Target, a DUF4160 domain-containing protein from Anaerobiospirillum: MQVETAPKADKVGKDGRVPVSFFYGLIVYMYLEDEMVPPHIHVQYLDQEACLDFDGNLLEGEIDRDAQLLAAAWCLIHCNELDANWKLCQQNLMPFQIDPLR

Starting design, a 68-residue minibinder: QNLEKEYKKWNSLKAQFKEAAKEAWRLGDLAAESSAYYKEYQKAKRKLERLFDKAVRAAFEIIAKRKQ

A model of the two together, with the target as the first chain:
Amino acid sequence: MQVETAPKADKVGKDGRVPVSFFYGLIVYMYLEDEMVPPHIHVQYLDQEACLDFDGNLLEGEIDRDAQLLAAAWCLIHCNELDANWKLCQQNLMPFQIDPLR
Amino acid sequence: QNLEKEYKKWNSLKAQFKEAAKEAWRLGDLAAESSAYYKEYQKAKRKLERLFDKAVRAAFEIIAKRKQ
Repeated sequence: MQVETAPKADKVGKDGRVPVSFFYGLIVYMYLEDEMVPPHIHVQYLDQEACLDFDGNLLEGEIDRDAQLLAAAWCLIHCNELDANWKLCQQNLMPFQIDPLR
Repeated sequence: QNLEKEYKKWNSLKAQFKEAAKEAWRLGDLAAESSAYYKEYQKAKRKLERLFDKAVRAAFEIIAKRKQ
């Protein structure tokens, strides 16, 4: 069952991913101990999954152009929180929730 | 559909926001150590909030025009 509510911040997903924000149908995830470079987020939108750097550039996968633009805007305004969460994830520490794009 | 003007605005706001964010971060560190920086820090935060609103609106404007 797909639920459109915000994911819980205190729970690690089955594959080690942690949801950190939800807005306009996008779910943003970060992975614990992620060694992929450059620093990045994972986004799910509809049936699409993509990996974006903190500038919103597509690194892997596919995502709707408008969803990608919204993710890029979100990354821009939360860049300091993303940098902090990235460091936490690399140390196998829980990332914190980041405010949704409003 | 030519959205060149809208993307130029978005890219300009993105650059302005990144610079404002660096300044707000710097002033935040100073304000944590001394109240002498509180007013300057608050001013930087308000500028960042205004740029935040403008950047988000610019992104939504592109999306709205693409769907016309």

The site centered on a hydrophobic helical surface formed by target Leu69, Leu70, Ala72, Ala73, Leu76 and Ile77. Around it lay the helical residues Arg65, Asp66 and Asn80 and the loop residues Tyr24, Asp55, Leu101 and Arg102. The binder faced this site with two helices.

All structures and outcomes were computed rather than measured, so every statement about binding is a prediction from scoring a modeled interface. Each round made replacements in the template, the best design up to that point.

## Round 1: Phe60Tyr

Phe60Tyr, in binder helix 2, was expected to reduce affinity and was dropped. Phenylalanine had rested against target Tyr24, Leu70 and Leu101. Tyrosine added only a hydroxyl, but the variant could not be placed reliably, leaving the cause unclear.

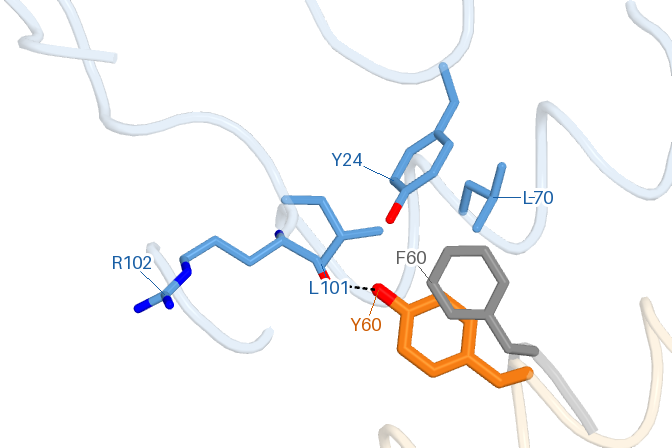
Phe60Tyr, with the old side chain gray, the new one orange, and target Tyr24, Leu70, Leu101 and Arg102 blue. Throughout, dashed lines are the polar contacts of just the one model drawn; the discussion ignores those that don't recur across predictions.

## Round 2: Trp10Val

Trp10Val, in helix 1, was far inferior by the score. Tryptophan had spanned target Leu69, Ala72, Ala73 and Leu76, whereas the valine variant had no dependable binding position. Valine was probably too small to cover that surface, and Trp10 stayed.

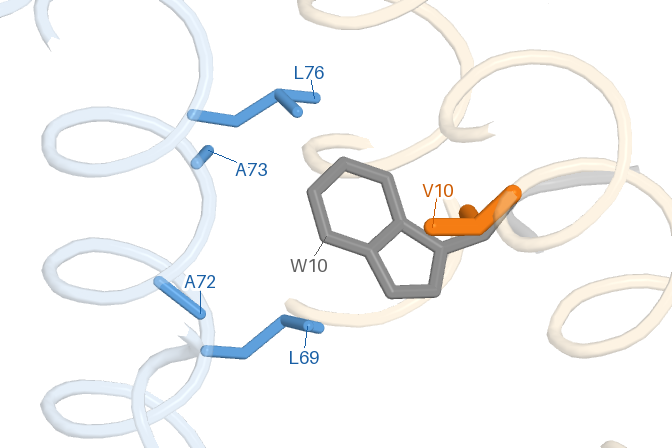
Trp10Val, overlaid on the template's pose, with target Leu69, Ala72, Ala73 and Leu76.

## Round 3: Ala59Val

The helix 2 replacement Ala59Val was expected to enhance affinity and entered the template. Alanine had reached only target Leu69, while valine also met Leu70 and Ala73, suggesting that its two extra methyl groups filled hydrophobic space. Binder Tyr7 also took over from Trp10 in touching target Leu69.

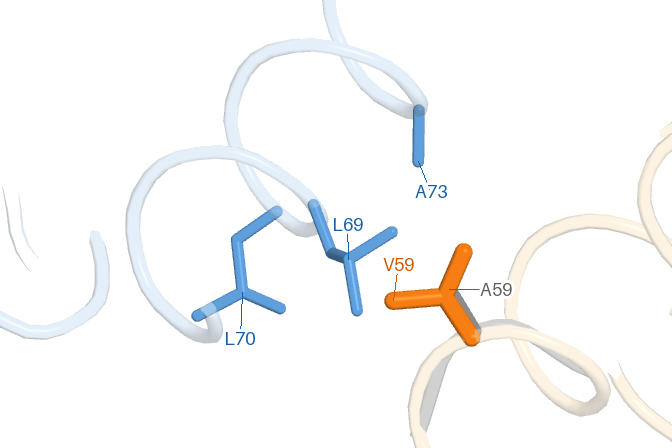
Ala59Val beside target Leu69, Leu70 and Ala73.

## Round 4: Phe52Asp

Phe52Asp, in helix 2, was superior by the score and was carried forward. Both side chains touched target Ile77, and binder Tyr7 lost its contact with target Leu69. These contacts did not explain the gain, although a charged group may suit this position if it is partly exposed to water.

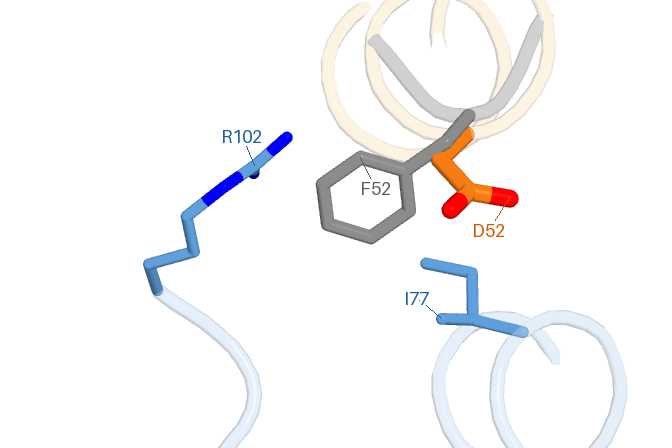
Phe52Asp with target Ile77 and Arg102.

## Round 5: Trp25Asn

A large reduction in affinity was expected from Trp25Asn, in helix 1, so the template was unchanged. Tryptophan had lain against target Asn80, and asparagine formed a hydrogen bond to it instead. That exchange alone did not account for so large a loss.

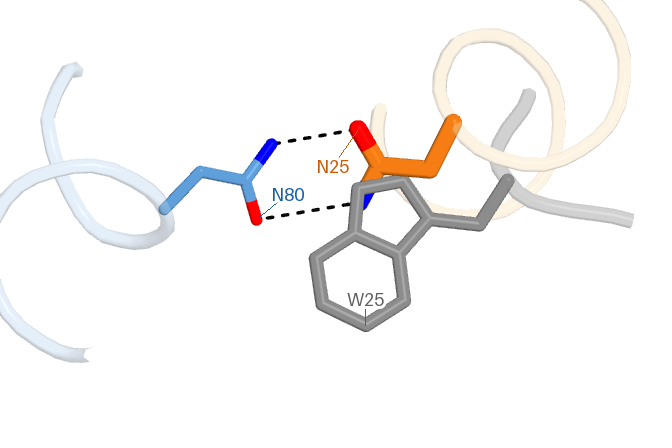
Trp25Asn next to target Asn80.

## Round 6: Arg66Tyr

With Arg66Tyr in helix 2, the design was far inferior by the score and was set aside. Arginine had formed a salt bridge with target Asp66 while touching the like-charged target Arg65. Tyrosine kept the Arg65 contact and added a hydrogen bond there, but lost the bridge. The charge pair apparently mattered more than relief from repulsion.

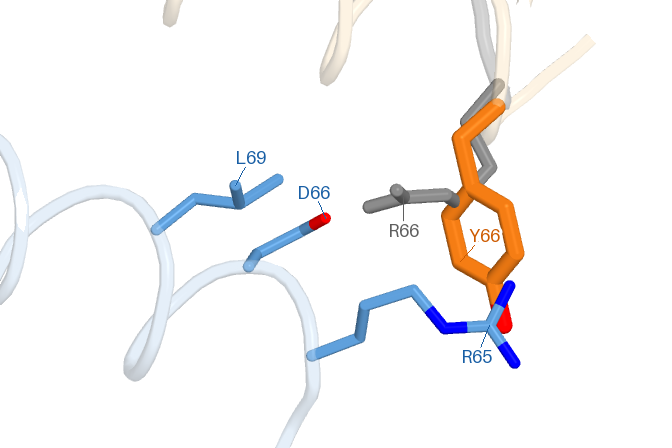
Arg66Tyr with target Arg65, Asp66 and Leu69.

## Round 7: Ile63Ala

Ile63Ala, in helix 2, was expected to reduce affinity sharply and was rejected. Isoleucine had sat against target Asp66 and Leu70, and without it the binder's placement became uncertain. Alanine's single methyl group probably could not fill the same space.

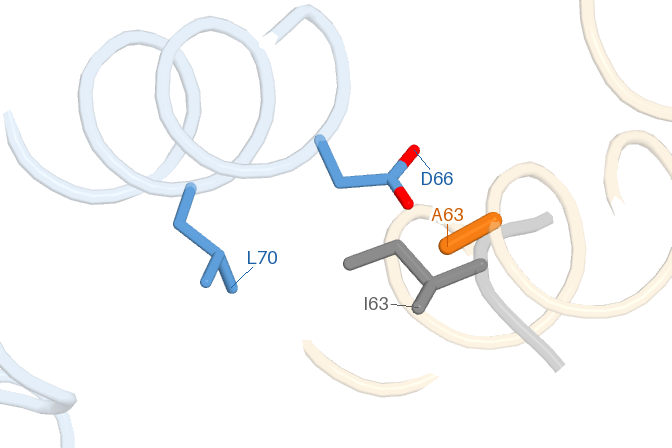
Ile63Ala beside target Asp66 and Leu70.

## Round 8: Asp53Pro

The Asp53Pro variant was far inferior by the score and was discarded. Aspartate had made no consistent target contact, yet proline left no reliably modeled complex. Proline lacks the backbone amide hydrogen used in helical hydrogen bonds, so it may have distorted binder helix 2.

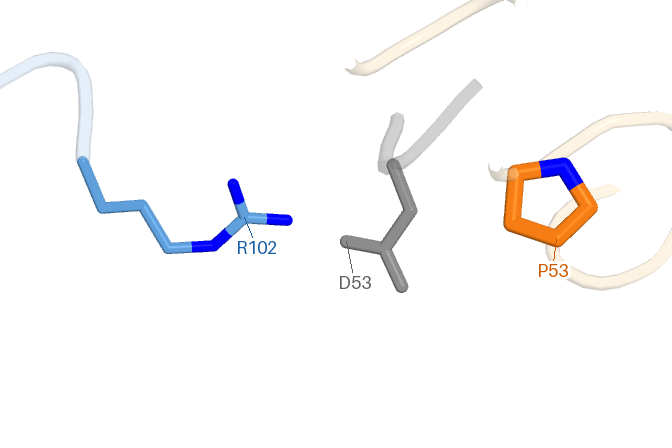
Asp53Pro, overlaid on the template's pose, with target Arg102.

## Round 9: Val59Asp

Val59Asp was expected to reduce affinity greatly, and valine stayed. Its contacts with target Leu69, Leu70 and Ala73 gave way to an uncertain binding arrangement. The likely cost was burying a negative charge among side chains unable to pair with it.

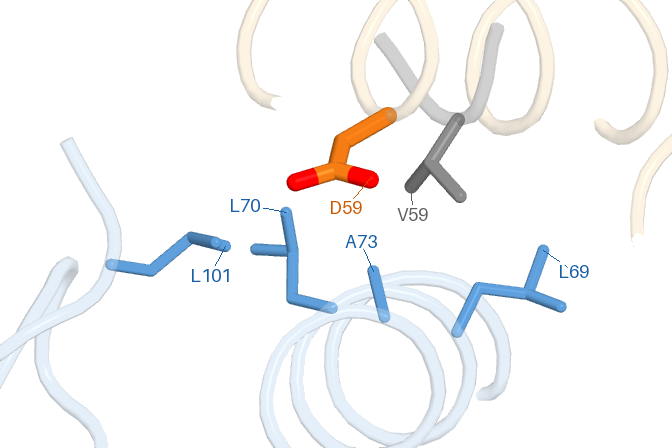
Val59Asp with target Leu69, Leu70, Ala73 and Leu101.

## Round 10: Val56Glu, Phe60Met and Arg66Asp

Together, Val56Glu, Phe60Met and Arg66Asp in helix 2 were far inferior by the score, and none was kept. Glu56 retained valine's contact with target Leu101 and also reached Arg102, hydrogen bonding to its backbone. Met60, like phenylalanine, touched target Tyr24 and Leu70. At binder position 66, the salt bridge to target Asp66 became a meeting of two negative charges. That reversal was a plausible cause, but its share could not be isolated.

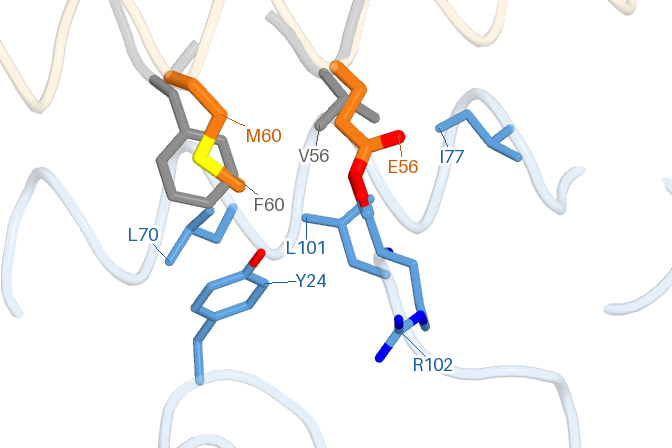
Val56Glu and Phe60Met with target Tyr24, Leu70, Ile77, Leu101 and Arg102.

## Round 11: Val59Trp

Greatly reduced affinity was expected for Val59Trp, which was dropped. Valine had fitted among target Leu69, Leu70 and Ala73, but tryptophan gave no trustworthy placement, perhaps because of its bulk. Taken with alanine and aspartate, this suggested a space suited to a modest hydrophobic side chain.

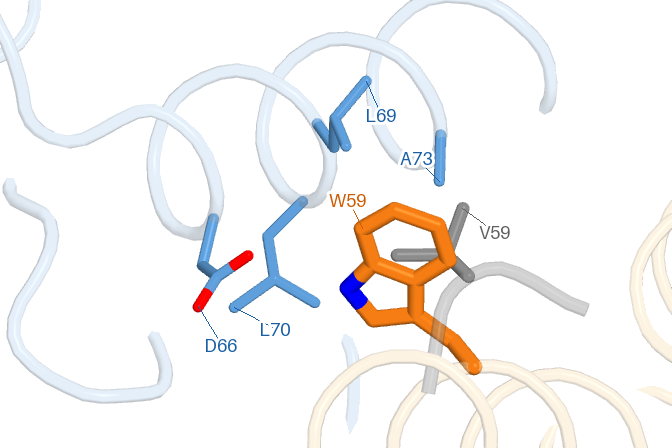
Val59Trp with target Asp66, Leu69, Leu70 and Ala73.

## Round 12: Trp25Thr

Trp25Thr was comparable to the template by the score and was not adopted. A hydrogen bond to target Asn80 replaced tryptophan's contact with it. The large ring thus seemed dispensable, though the contacts did not show why threonine fared better than asparagine had.

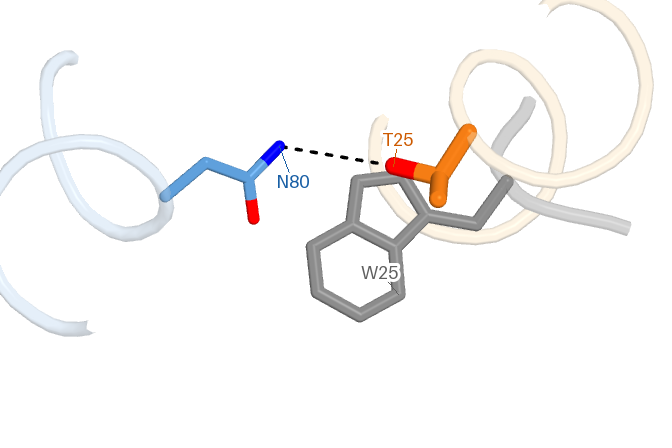
Trp25Thr next to target Asn80.

## Round 13: Phe17Val

Phe17Val, in helix 1, was expected to enhance affinity and gave the new template. Phenylalanine had touched target Leu76 and Ile77. Valine kept only Leu76, while binder Val56 picked up the Ile77 contact. The smaller side chain may have let helix 2 settle against the target.

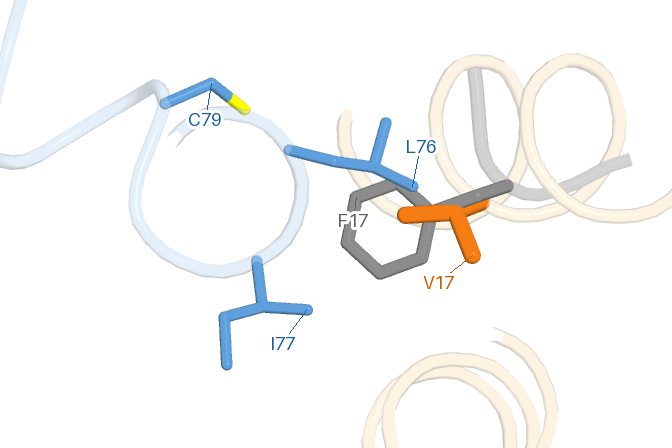
Phe17Val with target Leu76, Ile77 and Cys79.

## Round 14: Phe60Tyr

On this template, Phe60Tyr left predicted affinity about unchanged and was not kept. Tyrosine preserved the contacts with target Tyr24 and Leu70, reached Arg102, and hydrogen bonded to Tyr24 and the Arg102 backbone. Such bonds may only repay the cost of shedding water. The contrast with round 1 suggested that a replacement's effect depended on its template.

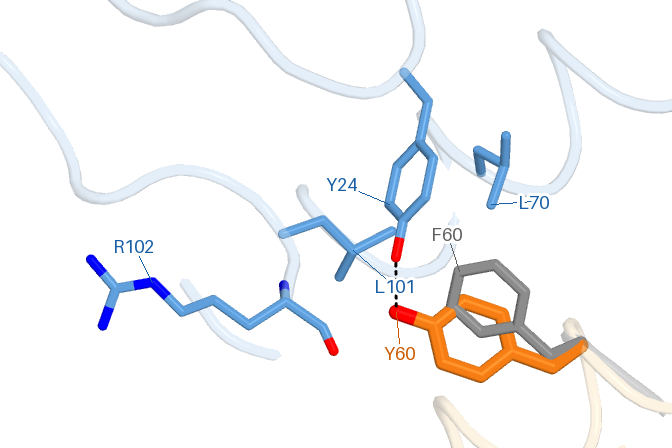
Phe60Tyr with target Tyr24, Leu70, Leu101 and Arg102.

## Round 15: Trp25Asn, Phe60Trp and Lys67Asn

The combination of Trp25Asn, Phe60Trp and Lys67Asn was superior by the score and became the template. Asn25 traded tryptophan's contact with target Asn80 for a hydrogen bond, and Trp60 kept the contacts with target Tyr24 and Leu70. In helix 2, Asn67 hydrogen bonded to target Asp66, which lysine had only grazed. Binder Asp53 also gained a salt bridge with target Arg102. No single replacement could be credited, and Trp25Asn alone had been far inferior on an earlier template.

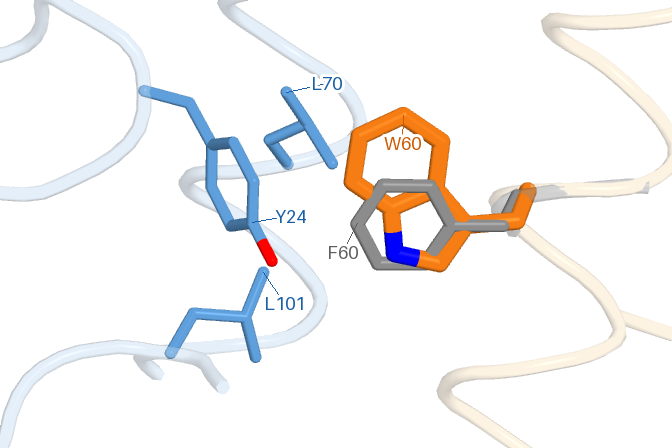
Phe60Trp with target Tyr24, Leu70 and Leu101.

## Round 16: Lys18Arg

Little change in affinity was expected from Lys18Arg, in helix 1, so lysine remained. Arginine lost the contact with target Leu76 but preserved the salt bridge with target Asp55, suggesting that either positive side chain could serve.

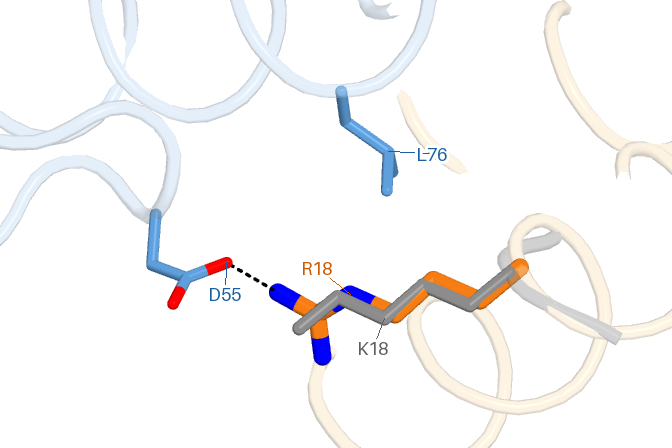
Lys18Arg beside target Asp55 and Leu76.

## What the predictions favored

The best design came from round 15 and was far superior to the start by the score. It carried Phe17Val, Trp25Asn, Phe52Asp, Ala59Val, Phe60Trp and Lys67Asn, and its interface was modeled with confidence.

Final design: QNLEKEYKKWNSLKAQVKEAAKEANRLGDLAAESSAYYKEYQKAKRKLERLDDKAVRAVWEIIAKRNQ

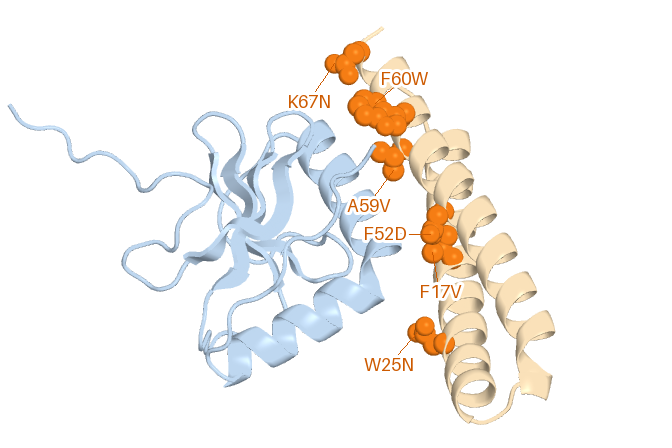
The final complex, with the target pale blue, the binder pale orange, and side chains that differ from the start as orange spheres.

The predictions favored hydrophobic side chains sized to the target surface from Leu69 to Ile77. On the binder, that meant a broad tryptophan at position 10, compact valines at 17 and 59, and isoleucine at 63. An aromatic ring at 60 covered target Tyr24 and Leu70. Binder Lys14, Val56 and Ile62 added contacts but were never varied alone.

Around this core, the favored design paired opposite charges: binder Lys18 with target Asp55, binder Asp53 with target Arg102, and binder Arg66 with target Asp66. Asparagines at binder positions 25 and 67 supplied hydrogen bonds of uncertain individual value, and aspartate was preferred to phenylalanine at 52.

The predictions argued against shrinking binder residues 10 or 63, putting a negative charge or a bulky ring at 59, removing the positive charge at 66, and placing proline within helix 2.